# Tuning an antibody Fv against a bacterial DUF2147 protein

The starting design was an antibody Fv, a paired heavy chain (HC) and light chain (LC) variable domain, set against a bacterial DUF2147 domain-containing protein. Every structure here is a prediction, and every binding outcome was inferred from those predictions rather than measured.

Target sequence: MYFLTIIYNMFFNSIKFLIVFTFIFVTNTSKSEEIPNLKGTWIGKNNTLSNQRGFRTWEKKVEILEQKDRRFKGTFSYTDGTKDFFGIIHPDNVTFTWVAANSRGYNIGKILEKNRISACYVESGIDATAGCADLTRK

Starting Fv: VH: EVQLVQSGAEVKKPGASVKVSCEASGYTFTDHSINWVRQATGQGPEWMGWMDPYKGDTGYAQKFQGRVTLTGDTSISTAYMELSSLRSEDTAVYYCARTFTKPGEESGYGLDLWGRGTLVTVSS VL: DIVMTQSPSILSASVGDRVTITCRASQTVYDYLAWYQQKPAEAPKLLIYKASNLHSGVPSRFSGSGSGTEFTLTISSLQPDDFGIYYCQQHFTGPLNFGQGTKVEIK

Here is the predicted structure of the unmutated complex.
Amino acid sequence: MYFLTIIYNMFFNSIKFLIVFTFIFVTNTSKSEEIPNLKGTWIGKNNTLSNQRGFRTWEKKVEILEQKDRRFKGTFSYTDGTKDFFGIIHPDNVTFTWVAANSRGYNIGKILEKNRISACYVESGIDATAGCADLTRK
Amino acid sequence: EVQLVQSGAEVKKPGASVKVSCEASGYTFTDHSINWVRQATGQGPEWMGWMDPYKGDTGYAQKFQGRVTLTGDTSISTAYMELSSLRSEDTAVYYCARTFTKPGEESGYGLDLWGRGTLVTVSS
Amino acid sequence: DIVMTQSPSILSASVGDRVTITCRASQTVYDYLAWYQQKPAEAPKLLIYKASNLHSGVPSRFSGSGSGTEFTLTISSLQPDDFGIYYCQQHFTGPLNFGQGTKVEIK
């Protein structure tokens, strides 16, 4: 019957138009790749175990002074000087690694929240050392 | 062998200057700050300052600010302490000592390696 | 400046005695405190770091305790080799002052 064929064609064309409109709206993603900004002063407790010095808890303070894309640098400040460190945010935008100048070990870290990170130091050898800090940006 | 080797004894007149050297061996010189500590006969140690050979940063006890200069030469792993405008009260043994540090982790463990000391005598 | 005060100034004890030396800071130094032994005509030697940690090669009869403003060095069984002068030092903030010392004499 010609009437049913006309309604079917009109309905089918309307569905095609709606599908195209839906695909146009879906092509815009709201998510962009955004590299976390780690610049600032980070302070928190570090729990450490080492072969030569045993179990200890101490306050770690790090200053991330410069960041360009995933690459960042900063300092550890001590009562008797400073040491530079150099870091990289991993492609997942969640984990990072840093190394200090002249260090025999390195840190592996994770961005827990916007202003909260963890950083774990590992070193093998005679003074084998493992320690993790829970750091808050101040 | 891990050691700090200091220069020999000095005899000076009031108003002169003295420069004591401290050569490090057996470890990476730029990993640790060098502290200078003096001790007069029958007295306790007196902290004078530190020098971090990594970038040449220094910190001084206020008592010595303006009279003491702490430097380092990384090419020969040597720290120096220069004390100017000497007085008889400056007669003491002068020690260099390194801070126990784990680079990129923590410091403040105290002074784990000491030189044997340099006697500086200031007399008319 | 943080002032470090030791007590006693002089301690006479017999071989085998347990001896205790106290160090008090005028402000908190947290656990940034070191203990040293100095024998006549020698440089000081590090015994204890970070208040309670035994430095490498130091006999286990030495121990440290405390935090904040009050610290203790203990020798559990005094040996003839332990005579000398003991100093504490804070390493928290400059100037990194020493205590005035405690002389340990063996009877």

Numbering is sequential along each chain and follows no antibody scheme. Binder residues carry an HC or LC label, and unlabelled residues belong to the target.

The Fv sat on several strands and their connecting loops, mostly through its heavy chain. CDR-H1 reached the target's Asn102, Arg104 and Asp80, while CDR-H2 followed the stretch from Thr79 to Asp84. CDR-H3 lay against the aromatic Trp58, Tyr78 and Tyr121 and formed salt bridges with Arg56, Lys60, Glu123 and Asp127. The light chain touched Arg53 and Thr79.

## Alanine in place of HC Thr30

With alanine in place of HC Thr30, predicted binding stayed about level. This CDR-H1 threonine had hydrogen-bonded to the target's Asn102, whereas alanine, with no hydroxyl, only grazed Asn102 and Lys83. That bond apparently contributed little, and the starting design remained the current lead.

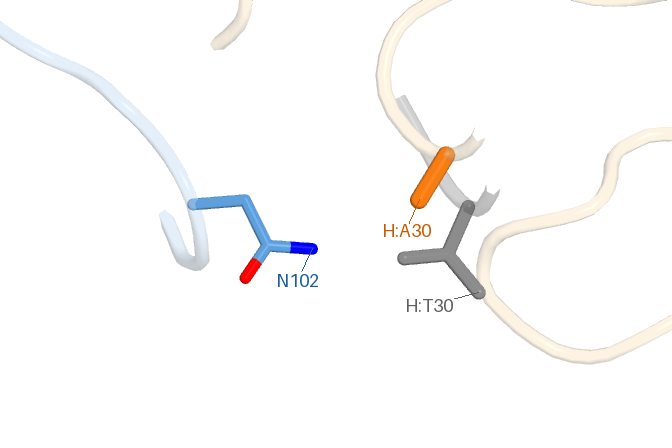
Alanine in place of HC Thr30 near Asn102, with the old side chain in gray, the new one in orange and target residues in blue. Dashes in these pictures mark polar contacts in a single prediction; the text goes by what most predictions agree on, which may be fewer bonds.

## Glycine in place of HC Ser33

Given glycine in place of HC Ser33, the Fv was predicted to be a far looser partner. The CDR-H1 serine had rested against the target's Asp80 and hydrogen-bonded to its backbone. The variant had no reliable docking arrangement, so its contacts could not be read. Glycine removes the side chain and makes the backbone more flexible, and either could have weakened the hold on this loop.

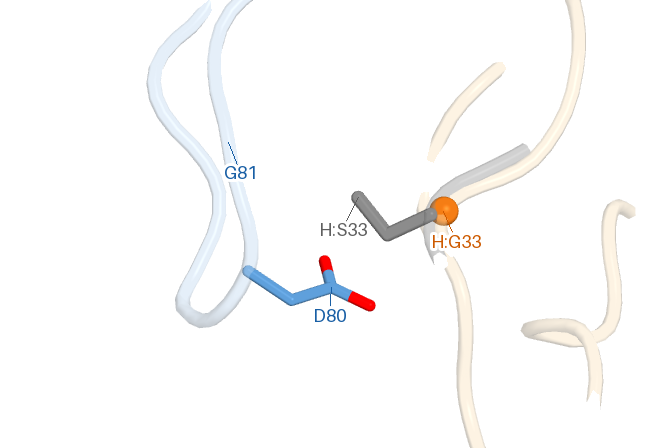
Glycine in place of HC Ser33, laid onto the earlier design's pose beside Asp80 and Gly81.

## Histidine in place of HC Tyr54

My read on histidine in place of HC Tyr54: probably no real difference in predicted affinity. In CDR-H2, the tyrosine had lain across Lys83, Asp84 and Ala101, with a hydrogen bond to Asp84. The variant docked differently, putting histidine against Gln52 and Arg53 and hydrogen-bonding it to Asp127. The tie therefore did not show that histidine could do the tyrosine's job, and the current lead was kept.

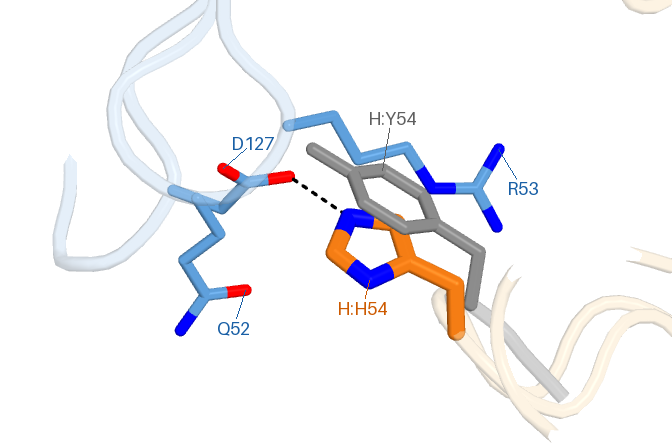
Histidine in place of HC Tyr54 near Gln52, Arg53 and Asp127, with the old binder laid onto the new pose.

## Arginine in place of LC Tyr49

Arginine in place of LC Tyr49 was roughly neutral for predicted binding. This framework tyrosine had leaned on the target's Arg53, so the mutation brought two positive charges together. Elsewhere, HC Glu105 gained a salt bridge with Arg56 and HC Lys102 lost contact with Tyr121. Those shifts may have offset any repulsion, or the position may simply matter little. The mutation was not kept.

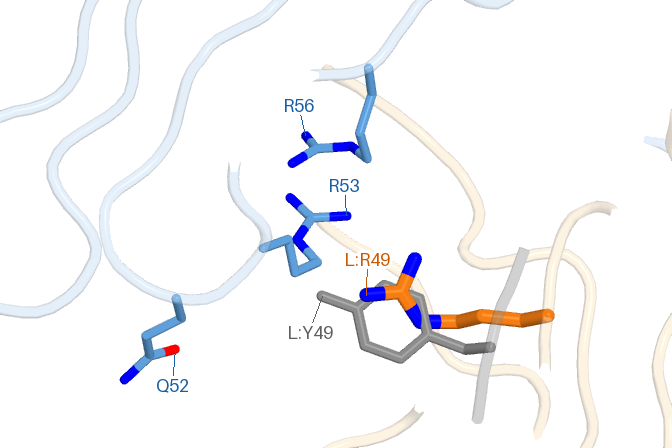
Arginine in place of LC Tyr49, shown with Gln52, Arg53 and Arg56.

## Lysine in place of HC Gly104

For predicted binding, lysine in place of HC Gly104 was very harmful. The glycine, in the middle of CDR-H3, had hydrogen-bonded through its backbone to Tyr78, and the variant could not be placed on the target with confidence. A long side chain may not fit where the loop runs so close to the surface, or the loop may need a backbone shape that glycine adopts most easily.

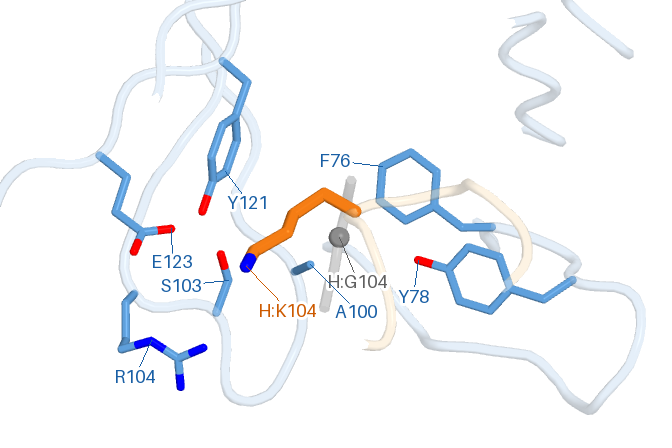
Lysine in place of HC Gly104, laid onto the earlier design's pose among Phe76, Tyr78, Ala100 and Tyr121.

## Arginine in place of HC Lys55

With arginine in place of HC Lys55, modelled binding hardly moved. Both side chains formed a salt bridge from CDR-H2 to Asp84, suggesting that either positive group would serve. LC Tyr49 lost its contact with Arg53 at no evident cost. The starting design was still the current lead.

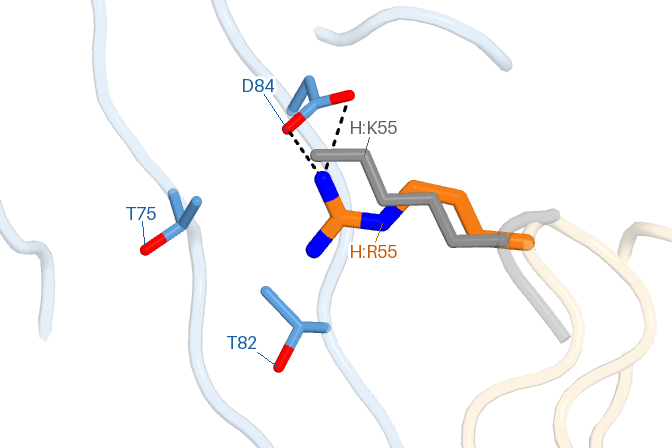
Arginine in place of HC Lys55, shown with Thr75, Thr82 and Asp84.

## Aspartate in place of HC Tyr54

Aspartate in place of HC Tyr54 made the Fv a much looser partner in the prediction. No dependable pose emerged to replace the tyrosine's contacts with Lys83, Asp84 and Ala101. In the original arrangement, aspartate would remove a broad ring and put negative charge near the target's Asp84. Histidine, which was tolerated in another pose, keeps a ring and adds no negative charge, so either difference could be responsible.

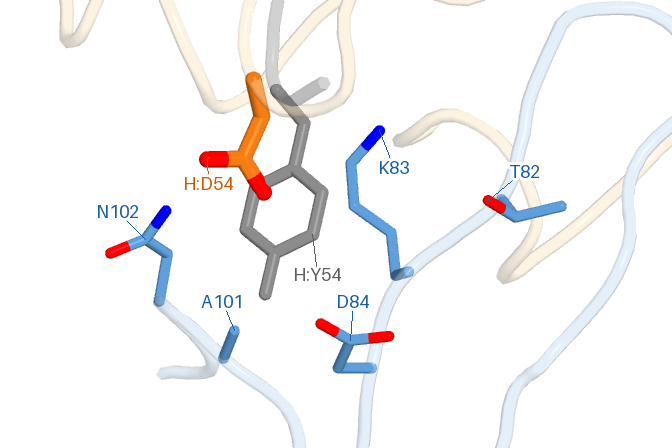
Aspartate in place of HC Tyr54, laid onto the earlier design's pose near Lys83, Asp84 and Ala101.

## Tryptophan in place of HC Phe100

My read on tryptophan in place of HC Phe100: probably a gain, going by predicted affinity. Both CDR-H3 residues lay against Arg53, but tryptophan's larger, electron-rich ring system is generally the better partner for an arginine. HC Glu105 also gained a hydrogen bond to Asn107, and LC Leu96 came into contact with Thr79, so some benefit may have come from the wider interface settling. This variant became the current lead.

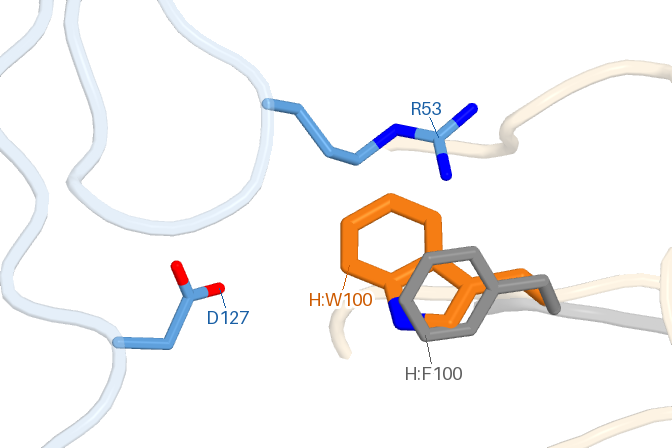
Tryptophan in place of HC Phe100, shown with Arg53 and Asp127.

## Lysine in place of HC Asp31

Lysine in place of HC Asp31 was unfavorable for predicted binding. The CDR-H1 aspartate had formed a salt bridge with the target's Arg104. After the charge reversal, the Fv took up another pose in which the lysine merely brushed Arg53. Turning an attraction into a likely repulsion plausibly explains the loss, and the aspartate stayed.

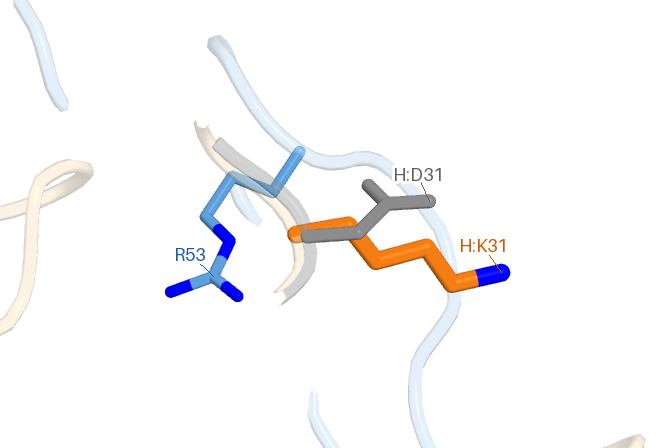
Lysine in place of HC Asp31 near Arg53, with the old binder laid onto the new pose.

## Phenylalanine in place of HC Tyr109

For predicted binding, phenylalanine in place of HC Tyr109 was beneficial. This CDR-H3 tyrosine had contacted Arg53 in the starting design, but in the current lead it only skimmed Tyr78 and Thr79. Phenylalanine sat against Arg53 again, as did HC Trp100. Removing the hydroxyl may have let the ring settle there without burying a polar group. The variant, carrying both mutations, became the current lead.

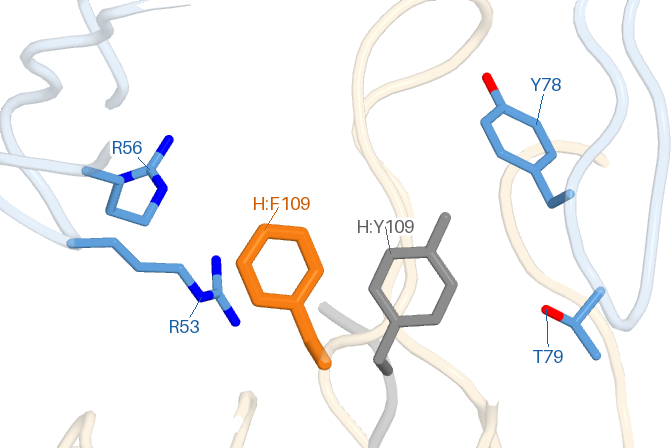
Phenylalanine in place of HC Tyr109, shown with Arg53, Arg56, Tyr78 and Thr79.

## Glutamine in place of HC Glu106

With glutamine in place of HC Glu106, predicted binding fell sharply. The similarly shaped amide kept the CDR-H3 contact with Trp58, but the salt bridge with Arg56 became a hydrogen bond. Neighboring HC Glu105 paired with Arg56 and gave up both its salt bridge with Lys60 and its backbone bond to Tyr78. HC Lys102 also stopped resting against Glu123. This basic patch seemed to need both glutamates, since one did not cover Arg56 and Lys60 together here.

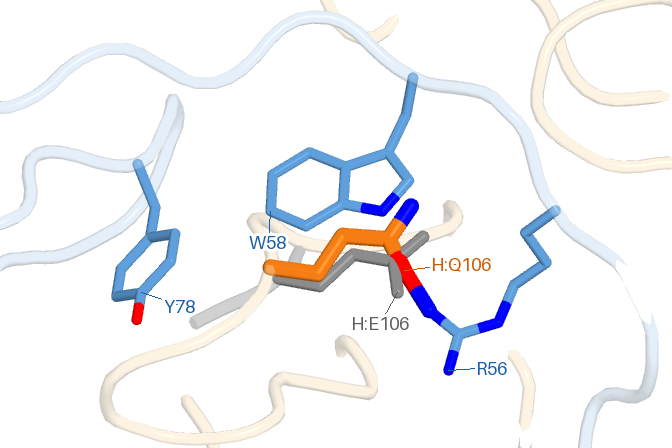
Glutamine in place of HC Glu106, shown with Arg56, Trp58 and Tyr78.

## Lysine in place of HC Pro103

Once lysine stood in place of HC Pro103, the target was predicted to find the Fv a far looser partner. The proline had nestled against Lys83 and Asn102. The variant docked another way, and its lysine found no consistent contact. Losing proline's rigidity may have unsettled CDR-H3, and a positive charge near Lys83 could have added to the trouble.

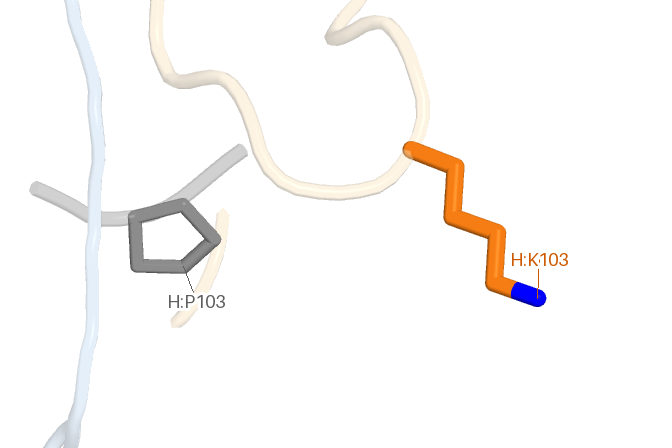
Lysine in place of HC Pro103, with the old binder laid onto the new pose and no target residue close enough to draw.

## Threonine in place of HC Pro103

My read on threonine in place of HC Pro103: probably a large loss in predicted affinity. Where proline had fitted against Lys83 and Asn102, threonine only glanced off Lys83 and Arg53. HC Lys102 gained contact with Tyr78, and HC Glu105 with Phe76 and Trp98. However, HC Thr30 lost its backbone bond to Asn102, and the salt bridges from HC Asp31 to Arg104 and HC Asp52 to Lys83 disappeared. Since an uncharged replacement also fared badly, proline's shape and rigidity were the likelier requirement.

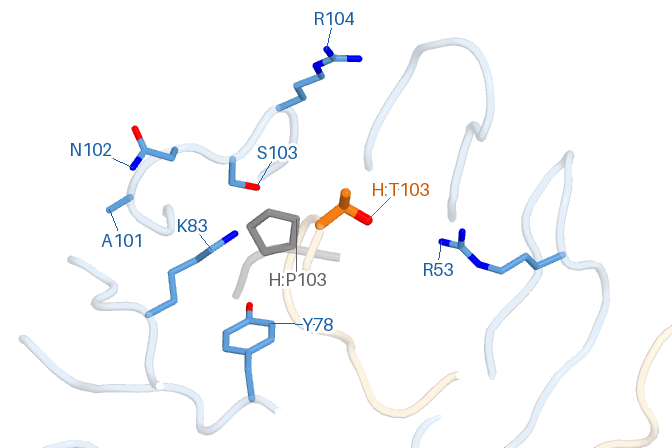
Threonine in place of HC Pro103, shown with Arg53, Tyr78, Lys83 and Asn102.

## Glutamate in place of HC Gly104

Glutamate in place of HC Gly104 was strongly unfavorable for predicted binding. It reached in among Phe76, Trp98, Ala100 and Tyr121, hydrogen-bonding to Trp98, Asn107 and the backbone of Ala100. Its own backbone bonded to Lys60, where glycine's had bonded to Tyr78. HC Lys102 left its packing against Tyr121 and Glu123 for bonds to Thr129 and the Asp127 backbone, and HC Thr30 lost its backbone bond to Asn102.

The new contacts did not translate into a gain, and burying a charge among aromatic rings may have been costly. With lysine also faring badly, the simplest inference was that the loop could not take a long side chain here without distorting.

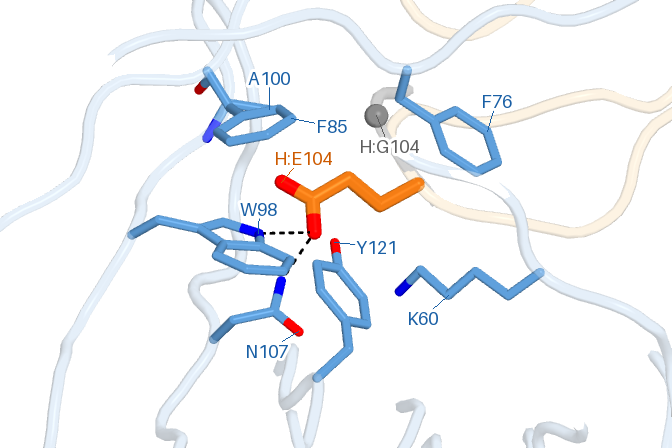
Glutamate in place of HC Gly104, shown with Lys60, Phe76, Trp98, Ala100, Asn107 and Tyr121.

## Proline in place of HC Trp50

For predicted binding, proline in place of HC Trp50 did great harm. The tryptophan, at the start of CDR-H2, had covered Asp80 and Gly81, while proline reached only Asp80. Hydrogen bonds vanished from HC Ser33 and HC Asn35 to Asp80, and from HC Asp52 to the Thr82 backbone. HC Tyr54 gained contact with Asn102, evidently too little to compensate. Both the missing ring surface and proline's constraint on the backbone could have disturbed the cradle around this target loop.

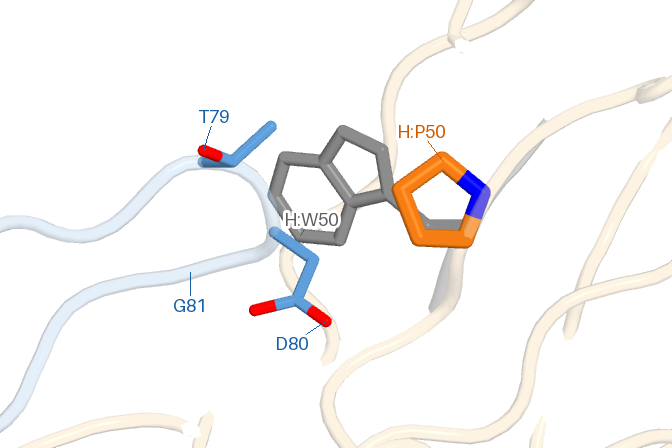
Proline in place of HC Trp50, shown with Thr79, Asp80 and Gly81.

## Phenylalanine in place of LC Tyr49

With phenylalanine in place of LC Tyr49, predicted binding was essentially unchanged. The ring still met Arg53, and the loss of a hydrogen bond from HC Asp57 to Thr82 had no apparent cost. Along with the arginine variant, this suggested a permissive position. The current lead kept its tyrosine.

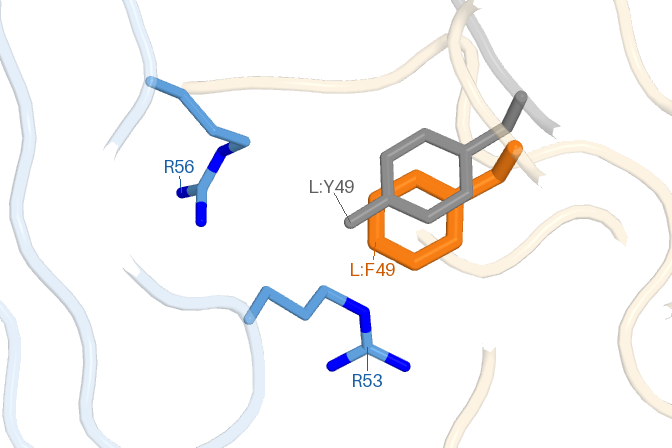
Phenylalanine in place of LC Tyr49, shown with Arg53 and Arg56.

## The final design

The best design carried tryptophan in place of HC Phe100 and phenylalanine in place of HC Tyr109. It was predicted to bind far better than the starting Fv, with a confidently modelled interface.

Final Fv: VH: EVQLVQSGAEVKKPGASVKVSCEASGYTFTDHSINWVRQATGQGPEWMGWMDPYKGDTGYAQKFQGRVTLTGDTSISTAYMELSSLRSEDTAVYYCARTWTKPGEESGFGLDLWGRGTLVTVSS VL: DIVMTQSPSILSASVGDRVTITCRASQTVYDYLAWYQQKPAEAPKLLIYKASNLHSGVPSRFSGSGSGTEFTLTISSLQPDDFGIYYCQQHFTGPLNFGQGTKVEIK

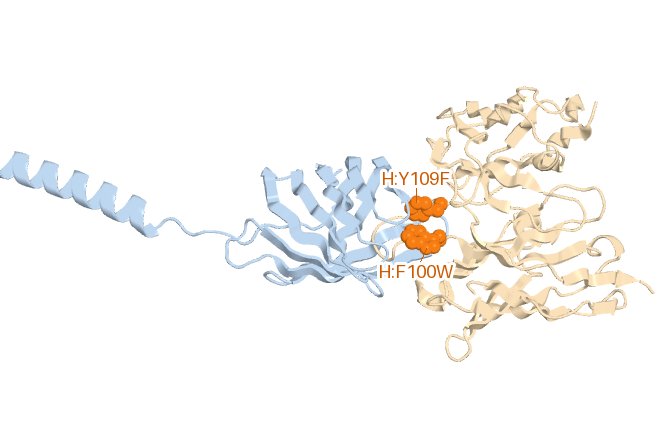
The whole final complex, with the target in pale blue, the binder in pale orange and the side chains that differ from the start as orange spheres.

## What this target wants from a binder

The predictions favored aromatic rings against the target's Arg53, with tryptophan at HC 100 and phenylalanine at HC 109. They also favored keeping HC Pro103 and HC Gly104, which probably shape CDR-H3, and HC Ser33 and HC Trp50 around Asp80 and Gly81.

Among charged positions, they favored acidic side chains at HC 106 and HC 31, facing Arg56 and Arg104. The salt bridges from HC Glu105 to Lys60, HC Asp52 to Lys83, and HC Lys102 to Glu123 and Asp127 were present in the final model, though those binder residues were never mutated. Near Asp84, either lysine or arginine served at HC 55, and of the residues tried at HC 54, only tyrosine held the original pose. HC 30 and LC 49 tolerated the changes tried.

The predictions argued against neutralizing HC Glu106, reversing the charge of HC Asp31, putting an acid at HC 54, stripping down the residues around Asp80, or replacing the CDR-H3 proline and glycine, even when a replacement made new contacts.